# Reading an antibody interface on cytidine deaminase

The binder, an antibody Fv, covered a largely helical surface near the N-terminus of a Flavobacteriia cytidine deaminase, where charged side chains mixed with hydrophobic patches beside strands and a loop. Every structure here, and every gain, loss or neutral effect, was computed rather than measured.

Target sequence: MKHIHIELETYDTLDTLSHADRALVEAALDRLGTGHAPYSQFHVSAACQSADGQVWIGTNQENASYPVGICAERVAISVANMQSSGQAITAMAIVYRDPSGRHQDPLAPCGMCRQALSEQSQRQHAPIRLLLANEKGATWVCADANALLPLSFSLKAL

Starting design: VH: EVQLVESGGGLVQPGGSLRLSCAASGFTISDYWMHWVRQAPGKGLEWVASINSDTGVTSYADSVKGRFTISADTSKNTAYLQMNSLRAEDTAVYYCARGITNLQYSAGRLEYWGQGTLVTVSS VL: DIQMTQSPSSLSASVGDRVTITCRASQSIGYALAWYQQKPGKAPKLLIYSALMLRSGVPSRFSGSRSGTDFTLTISSLQPEDFATYYCQQRFNAPWTFGQGTKVEIK

Computed backbone of the complex, before any changes:
Amino acid sequence: MKHIHIELETYDTLDTLSHADRALVEAALDRLGTGHAPYSQFHVSAACQSADGQVWIGTNQENASYPVGICAERVAISVANMQSSGQAITAMAIVYRDPSGRHQDPLAPCGMCRQALSEQSQRQHAPIRLLLANEKGATWVCADANALLPLSFSLKAL
Amino acid sequence: EVQLVESGGGLVQPGGSLRLSCAASGFTISDYWMHWVRQAPGKGLEWVASINSDTGVTSYADSVKGRFTISADTSKNTAYLQMNSLRAEDTAVYYCARGITNLQYSAGRLEYWGQGTLVTVSS
Amino acid sequence: DIQMTQSPSSLSASVGDRVTITCRASQSIGYALAWYQQKPGKAPKLLIYSALMLRSGVPSRFSGSRSGTDFTLTISSLQPEDFATYYCQQRFNAPWTFGQGTKVEIK
């Protein structure tokens, strides 16, 4: 029998995070609600930090044809890769606002965004620390975002 | 324990100069954004200036640009506000404040405050 | 520059009252809003950051809320130590601007 283990550290408030982790979550919160979500009113913001300490923000961009939309995480990864001159992404904070109130806990990335994070981690040969927070500050920390996609699909580059 | 102690306030004539000091203890100032915020007697709060002493980046309110200079001496763990060409409207209690990090996106955070030092500009 | 319009400028209330203070941003600032309490002769004290986050050590009777560019500080049951002036501050973009303040006085 094969076992796969996922570890999450949990924090009740942002005050209990390290100053760097708190700042990254707050950077994501600063832009939460600036995306385009007219159909769901579900807003997501992702802040990723490159190895040089710069922070890149993405917000979800919905489309009437849902497959055309792009999640906050993929926006942030794309901007970081285009602007950071090849710096590794060391961490990402993800925050959300659900107007229905049905979500109380931090939310993990969707499967497409888990694959995007897995590809980025393989591309840069380094893990991405993932901070998942709700709008009230409860935070789950995963030291390696790839752990959220066990047995991930990968191909070797040519 | 984080402490911020302002000094250098006093009475000065219009057109004069003062230098305020903010002596920090319990942390290294190059790890945090440092700020000056002022409050005229009976009035609200006004941000004045900020410095990231690790990168050298500074910013100023329009009301003080060209007259005030924020600086830091990391060897003394002290931030400074050099105030030149002082005007009556610069009369205020000047507070030093520290942010949460020195990261770009944390620049507007005012986490810890000193006790303030009074500057009075009058003839 | 982002202007922060705070209301009311003052209010009178009794111990036990529910108090609501509002702050409106002149543009979208996401959740980049802080609330400070200032007692006479003292430095301001951070109560709430990122619009909703209660700072450690601040009583749970304080809460923040956001609706678009409108932000609210609520004190659910006013206590004697809560009579003070309250300021909002945006941290979205420099210059880091404050609201004009709301003085909460004993009725």

Residues are numbered sequentially along each chain, without an antibody numbering scheme. Each mutant was built on the reference, the best design up to that point, and compared with it.

## The light chain along the target helices

Light Y49W replaced a framework tyrosine that lay against target L14, D15, R22 and E26 and hydrogen-bonded to D15. The mutant's affinity was estimated to be close to that of the reference, which stayed in place. The pose shifted, and tryptophan rested on target L14, E26 and L29. New packing may have offset the lost hydrogen bonds.

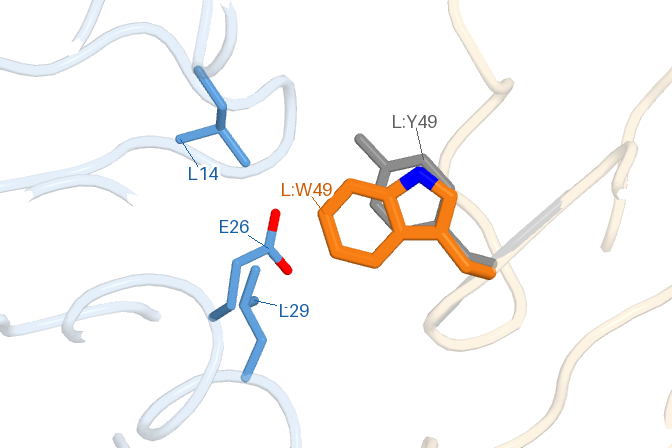
Light Y49W by target L14, E26 and L29, with the old binder laid onto the new pose; in close-ups, the old side chain is gray, the new one orange and target residues blue. These views use one predicted model apiece and draw its polar contacts as dashes; the text follows the consensus of the predictions, so the two can differ.

Light G30F, Y49G and S50Y removed that tyrosine and enlarged two residues that only grazed the target around L29. Versus the reference, this mutant was predicted to bind far worse and was discarded. It could not be placed reliably on the target. Lost aromatic packing or crowding might be responsible, but the mutations were not separated.

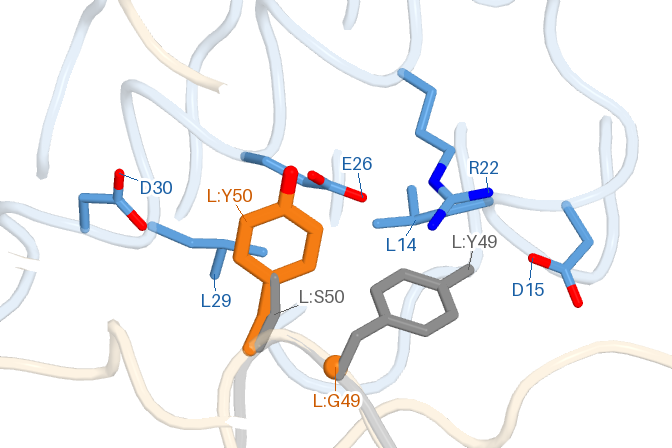
Light Y49G and S50Y laid onto the earlier pose, near target L14, D15, R22, E26, L29 and D30.

Light S56E altered a residue that touched target D15 and hydrogen-bonded to it through the backbone. It was expected to leave affinity intact and was not adopted. The bond survived, as a backbone bond can when the side chain changes, perhaps compensating for two negative charges now lying close together.

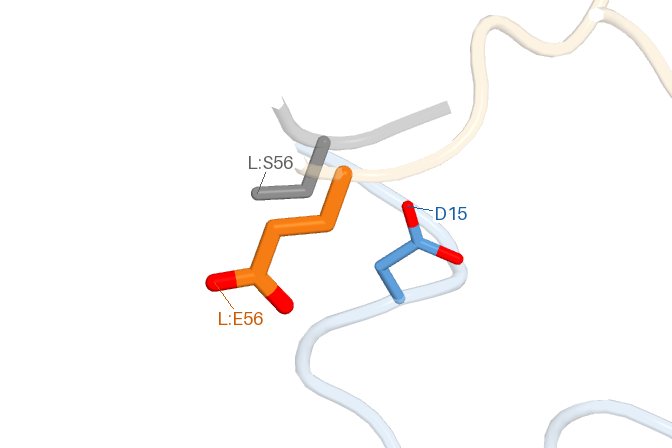
Light S56E beside target D15.

## Around target H19 and D30

Heavy T101Q came with light G30Q and Y31V. Heavy T101 had touched target H19, and light G30 had brushed the surface. Light Y31 had packed against target L29 and L32, hydrogen-bonding to E135 and, backbone to backbone, to L29. The mutant was predicted to show much weaker binding and was dropped. With no dependable pose, the loss of the aromatic ring was only one possible cause.

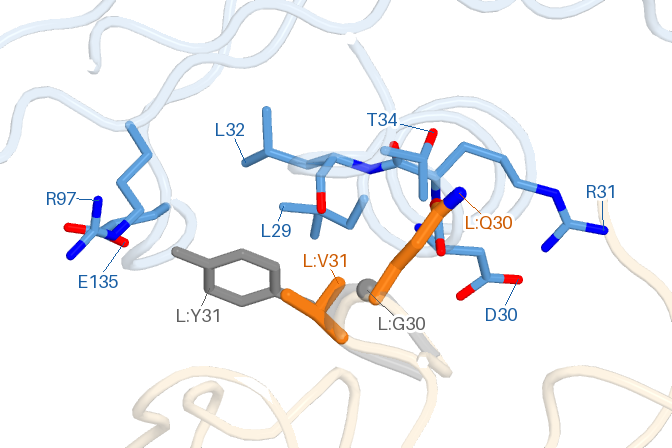
Light Y31V and G30Q laid onto the earlier pose, near target L29, D30, R31, L32, T34, R97 and E135.

Light R91Y replaced an arginine that formed a salt bridge with target D30. Predicted binding improved, and this mutant became the reference. Tyrosine both hydrogen-bonded to D30 and packed against it. Elsewhere, heavy L103 gained contact with target A23 and V55, and heavy Y105 with target R31, while some packing on H19 and R22 disappeared. A rigid, neutral ring may have seated the interface better than a flexible charge, which is costly to strip of water.

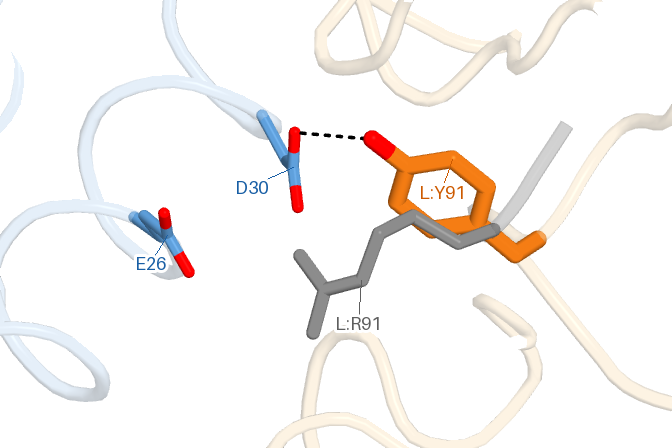
Light R91Y with target E26 and D30.

Heavy Y32N removed a ring resting on target H19. Affinity was estimated to be about that of the reference, and the mutation was not kept. Asparagine made no lasting contact, suggesting that the ring had contributed little.

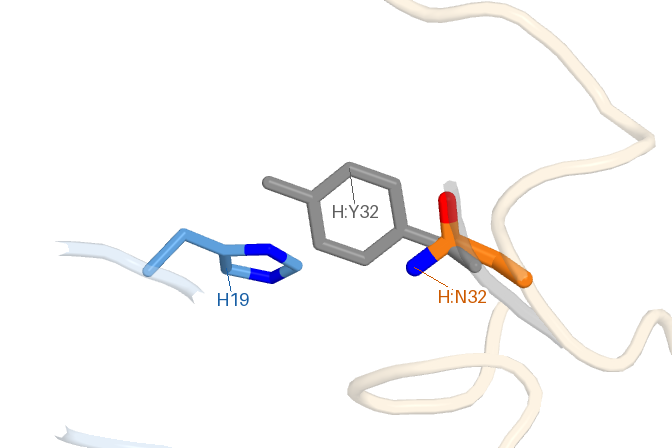
Heavy Y32N near target H19.

## Light CDR1 and CDR2

Light A32Y, S50R and M53Y enlarged three residues. Light A32 had packed on target D30 with a backbone hydrogen bond, light S50 had also bonded to D30, and light M53 had touched target K136. Versus the reference, the mutant was modelled as binding far worse and was set aside. No trustworthy pose emerged. The combined bulk may have been too much for this surface.

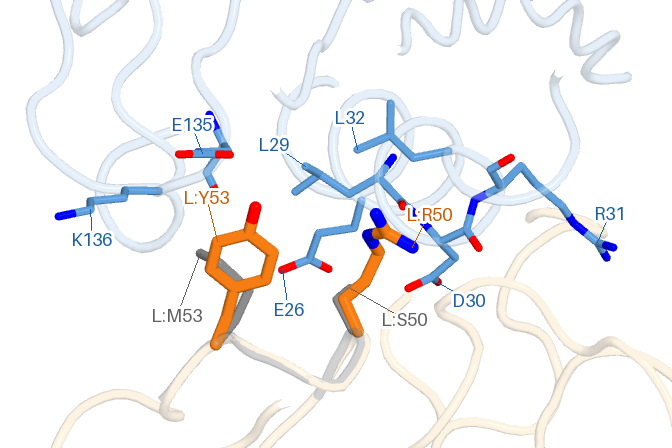
Light S50R and M53Y laid onto the earlier pose, near target E26, L29, D30, R31, L32, E135 and K136.

Heavy Y32V was combined with light Y31W and M53L. Heavy Y32 had touched target H19, and light M53 target K136. Light Y31 now lay on target D30, L32 and G33, hydrogen-bonding to R97 and the D30 backbone. The set was expected to raise affinity, and all three mutations entered the reference.

Valine made no persistent contact, leucine stayed on target K136, and tryptophan packed against target L32, H43 and R97. Light S50 switched its hydrogen bond from target D30 to R97, light L52 met R97, and light Y91 lost its bond to D30. A broad indole ring could suit neighbors such as histidine and arginine, but no mutation could be credited individually.

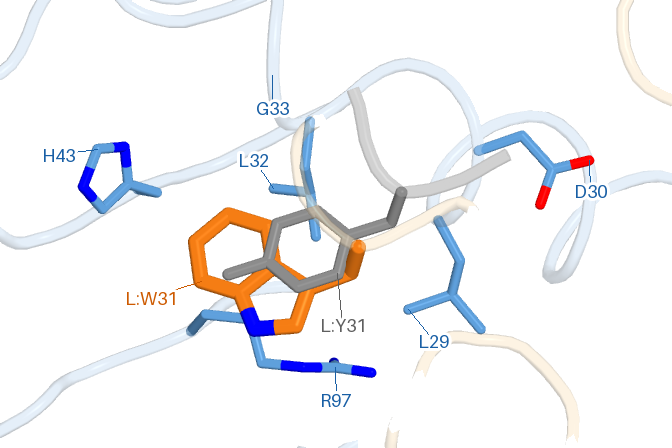
Light Y31W among target L29, D30, L32, G33, H43 and R97.

## Heavy CDR3

Heavy Q104N shortened a side chain that had no stable contact with the target. The mutant was predicted to show far weaker binding and was rejected. Asparagine made no stable contact either, so direct contacts did not explain the loss. Light W31 left target H43, hinting at an indirect change in how the binder sat.

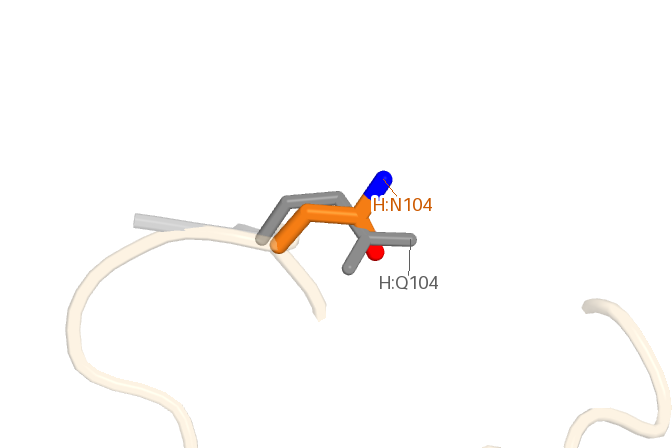
Heavy Q104N, with no target residue close enough to draw.

Heavy S106G removed a serine that hydrogen-bonded to target D30. Modelled binding was severely impaired, so serine stayed. Glycine hardly reached D30, and light W31 again left target H43. A small hydroxyl is a good partner for a carboxylate, and glycine may also have loosened the loop.

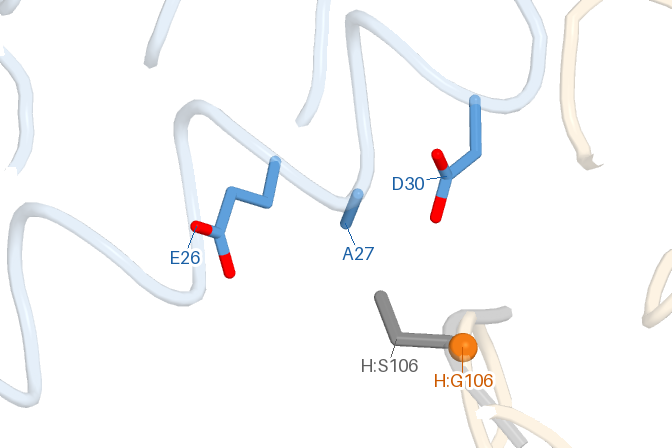
Heavy S106G near target E26, A27 and D30.

Heavy T101I changed a threonine that now rested on target A23. Affinity was estimated to be lower than that of the reference, which was retained. Isoleucine touched both target H19 and A23, but heavy I100 lost its backbone hydrogen bond to H19, and heavy E111 approached the similarly charged target E26. These changes probably outweighed the added packing.

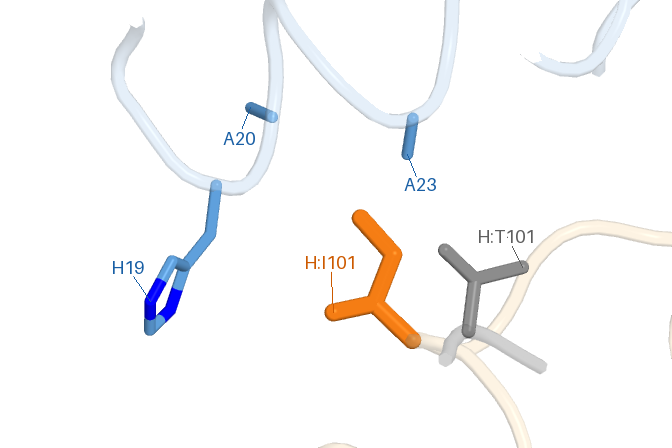
Heavy T101I beside target H19, A20 and A23.

Heavy T101Y put an aromatic ring at the same contact with target A23. Versus the reference, it was predicted to bind worse and was also dropped. It reached target H19 too, with the same lost bond and the same pairing of negative charges. Both results suggested that a larger side chain here displaced the loop.

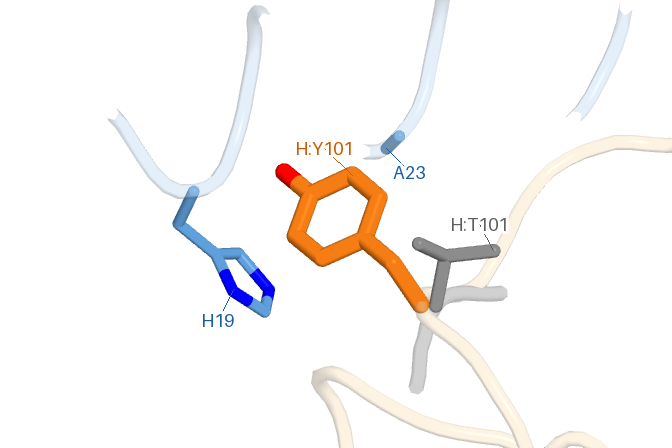
Heavy T101Y beside target H19 and A23.

## Contacts around target K136 and R31

Light L53Y replaced the leucine on target K136. It was expected to lower affinity, so leucine remained. Tyrosine spread across target L14, L29, R97 and E135 to G137, hydrogen-bonding to R97 and the N134 backbone. However, heavy S106 lost its bond to target D30, and heavy I100 its bond to H19. A richer local contact apparently came at the expense of the wider fit.

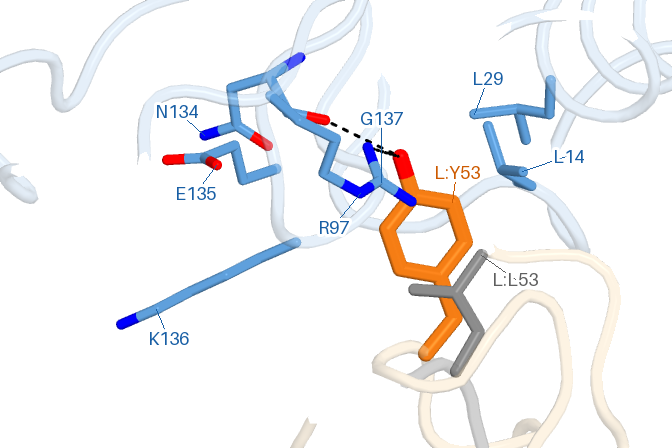
Light L53Y among target L14, L29, R97, N134, E135, K136 and G137.

Heavy Y105L replaced a ring lying across target R31, V55 and I57. The mutant was predicted to show much weaker binding and was discarded. Leucine kept the two hydrophobic partners but lost R31, while light-chain contacts with target H43 and R97 thinned. Tyrosine probably supplied reach and a flat face for the arginine that leucine lacked.

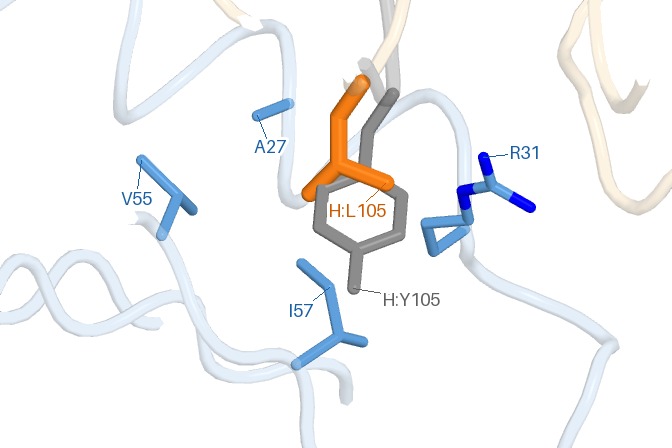
Heavy Y105L near target A27, R31, V55 and I57.

Light F92W enlarged a residue that packed on target R31, G33 and T34, with a backbone hydrogen bond to R31. Predicted binding was sharply impaired, and phenylalanine stayed. Tryptophan kept all those contacts, and changes elsewhere were small, leaving the size of the loss unexplained.

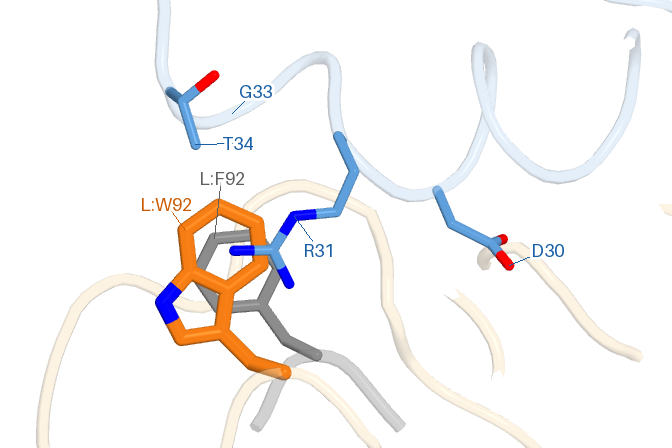
Light F92W with target D30, R31, G33 and T34.

## What this surface asked of a binder

The best design carried heavy Y32V and light Y31W, M53L and R91Y. It was predicted to bind better than the starting design, with moderate confidence in its modelled interface.

Final design: VH: EVQLVESGGGLVQPGGSLRLSCAASGFTISDVWMHWVRQAPGKGLEWVASINSDTGVTSYADSVKGRFTISADTSKNTAYLQMNSLRAEDTAVYYCARGITNLQYSAGRLEYWGQGTLVTVSS VL: DIQMTQSPSSLSASVGDRVTITCRASQSIGWALAWYQQKPGKAPKLLIYSALLLRSGVPSRFSGSRSGTDFTLTISSLQPEDFATYYCQQYFNAPWTFGQGTKVEIK

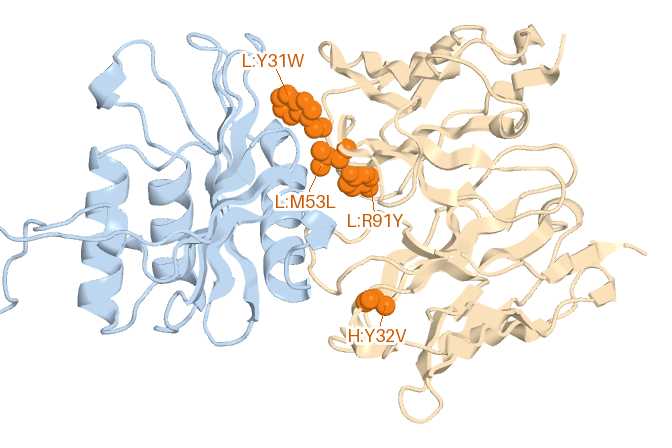
The whole final complex, with the target pale blue, the binder pale orange and side chains that differ from the start as orange spheres.

The predictions favored an interface centered on target D30 and R31. D30 suited a tyrosine at light 91 and a small hydrogen-bond donor at heavy 106. R31 suited tyrosine at heavy 105, which also covered target V55 and I57, and phenylalanine at light 92. Tryptophan at light 31, against target L32, H43 and R97, was favored as part of a combination. Heavy R109 supplied a salt bridge to target E26.

The predictions also favored keeping threonine at heavy 101, leucine over tyrosine at light 53, and glutamine at heavy 104 despite its lack of contact. Heavy 32, light 56 and light 49 tolerated the single substitutions tried, the last remaining aromatic. They argued against trimming heavy 104 to 106, enlarging light 92, introducing several bulky residues together, or adding local contacts at the cost of the hydrogen bonds from heavy CDR3 to target H19 and D30.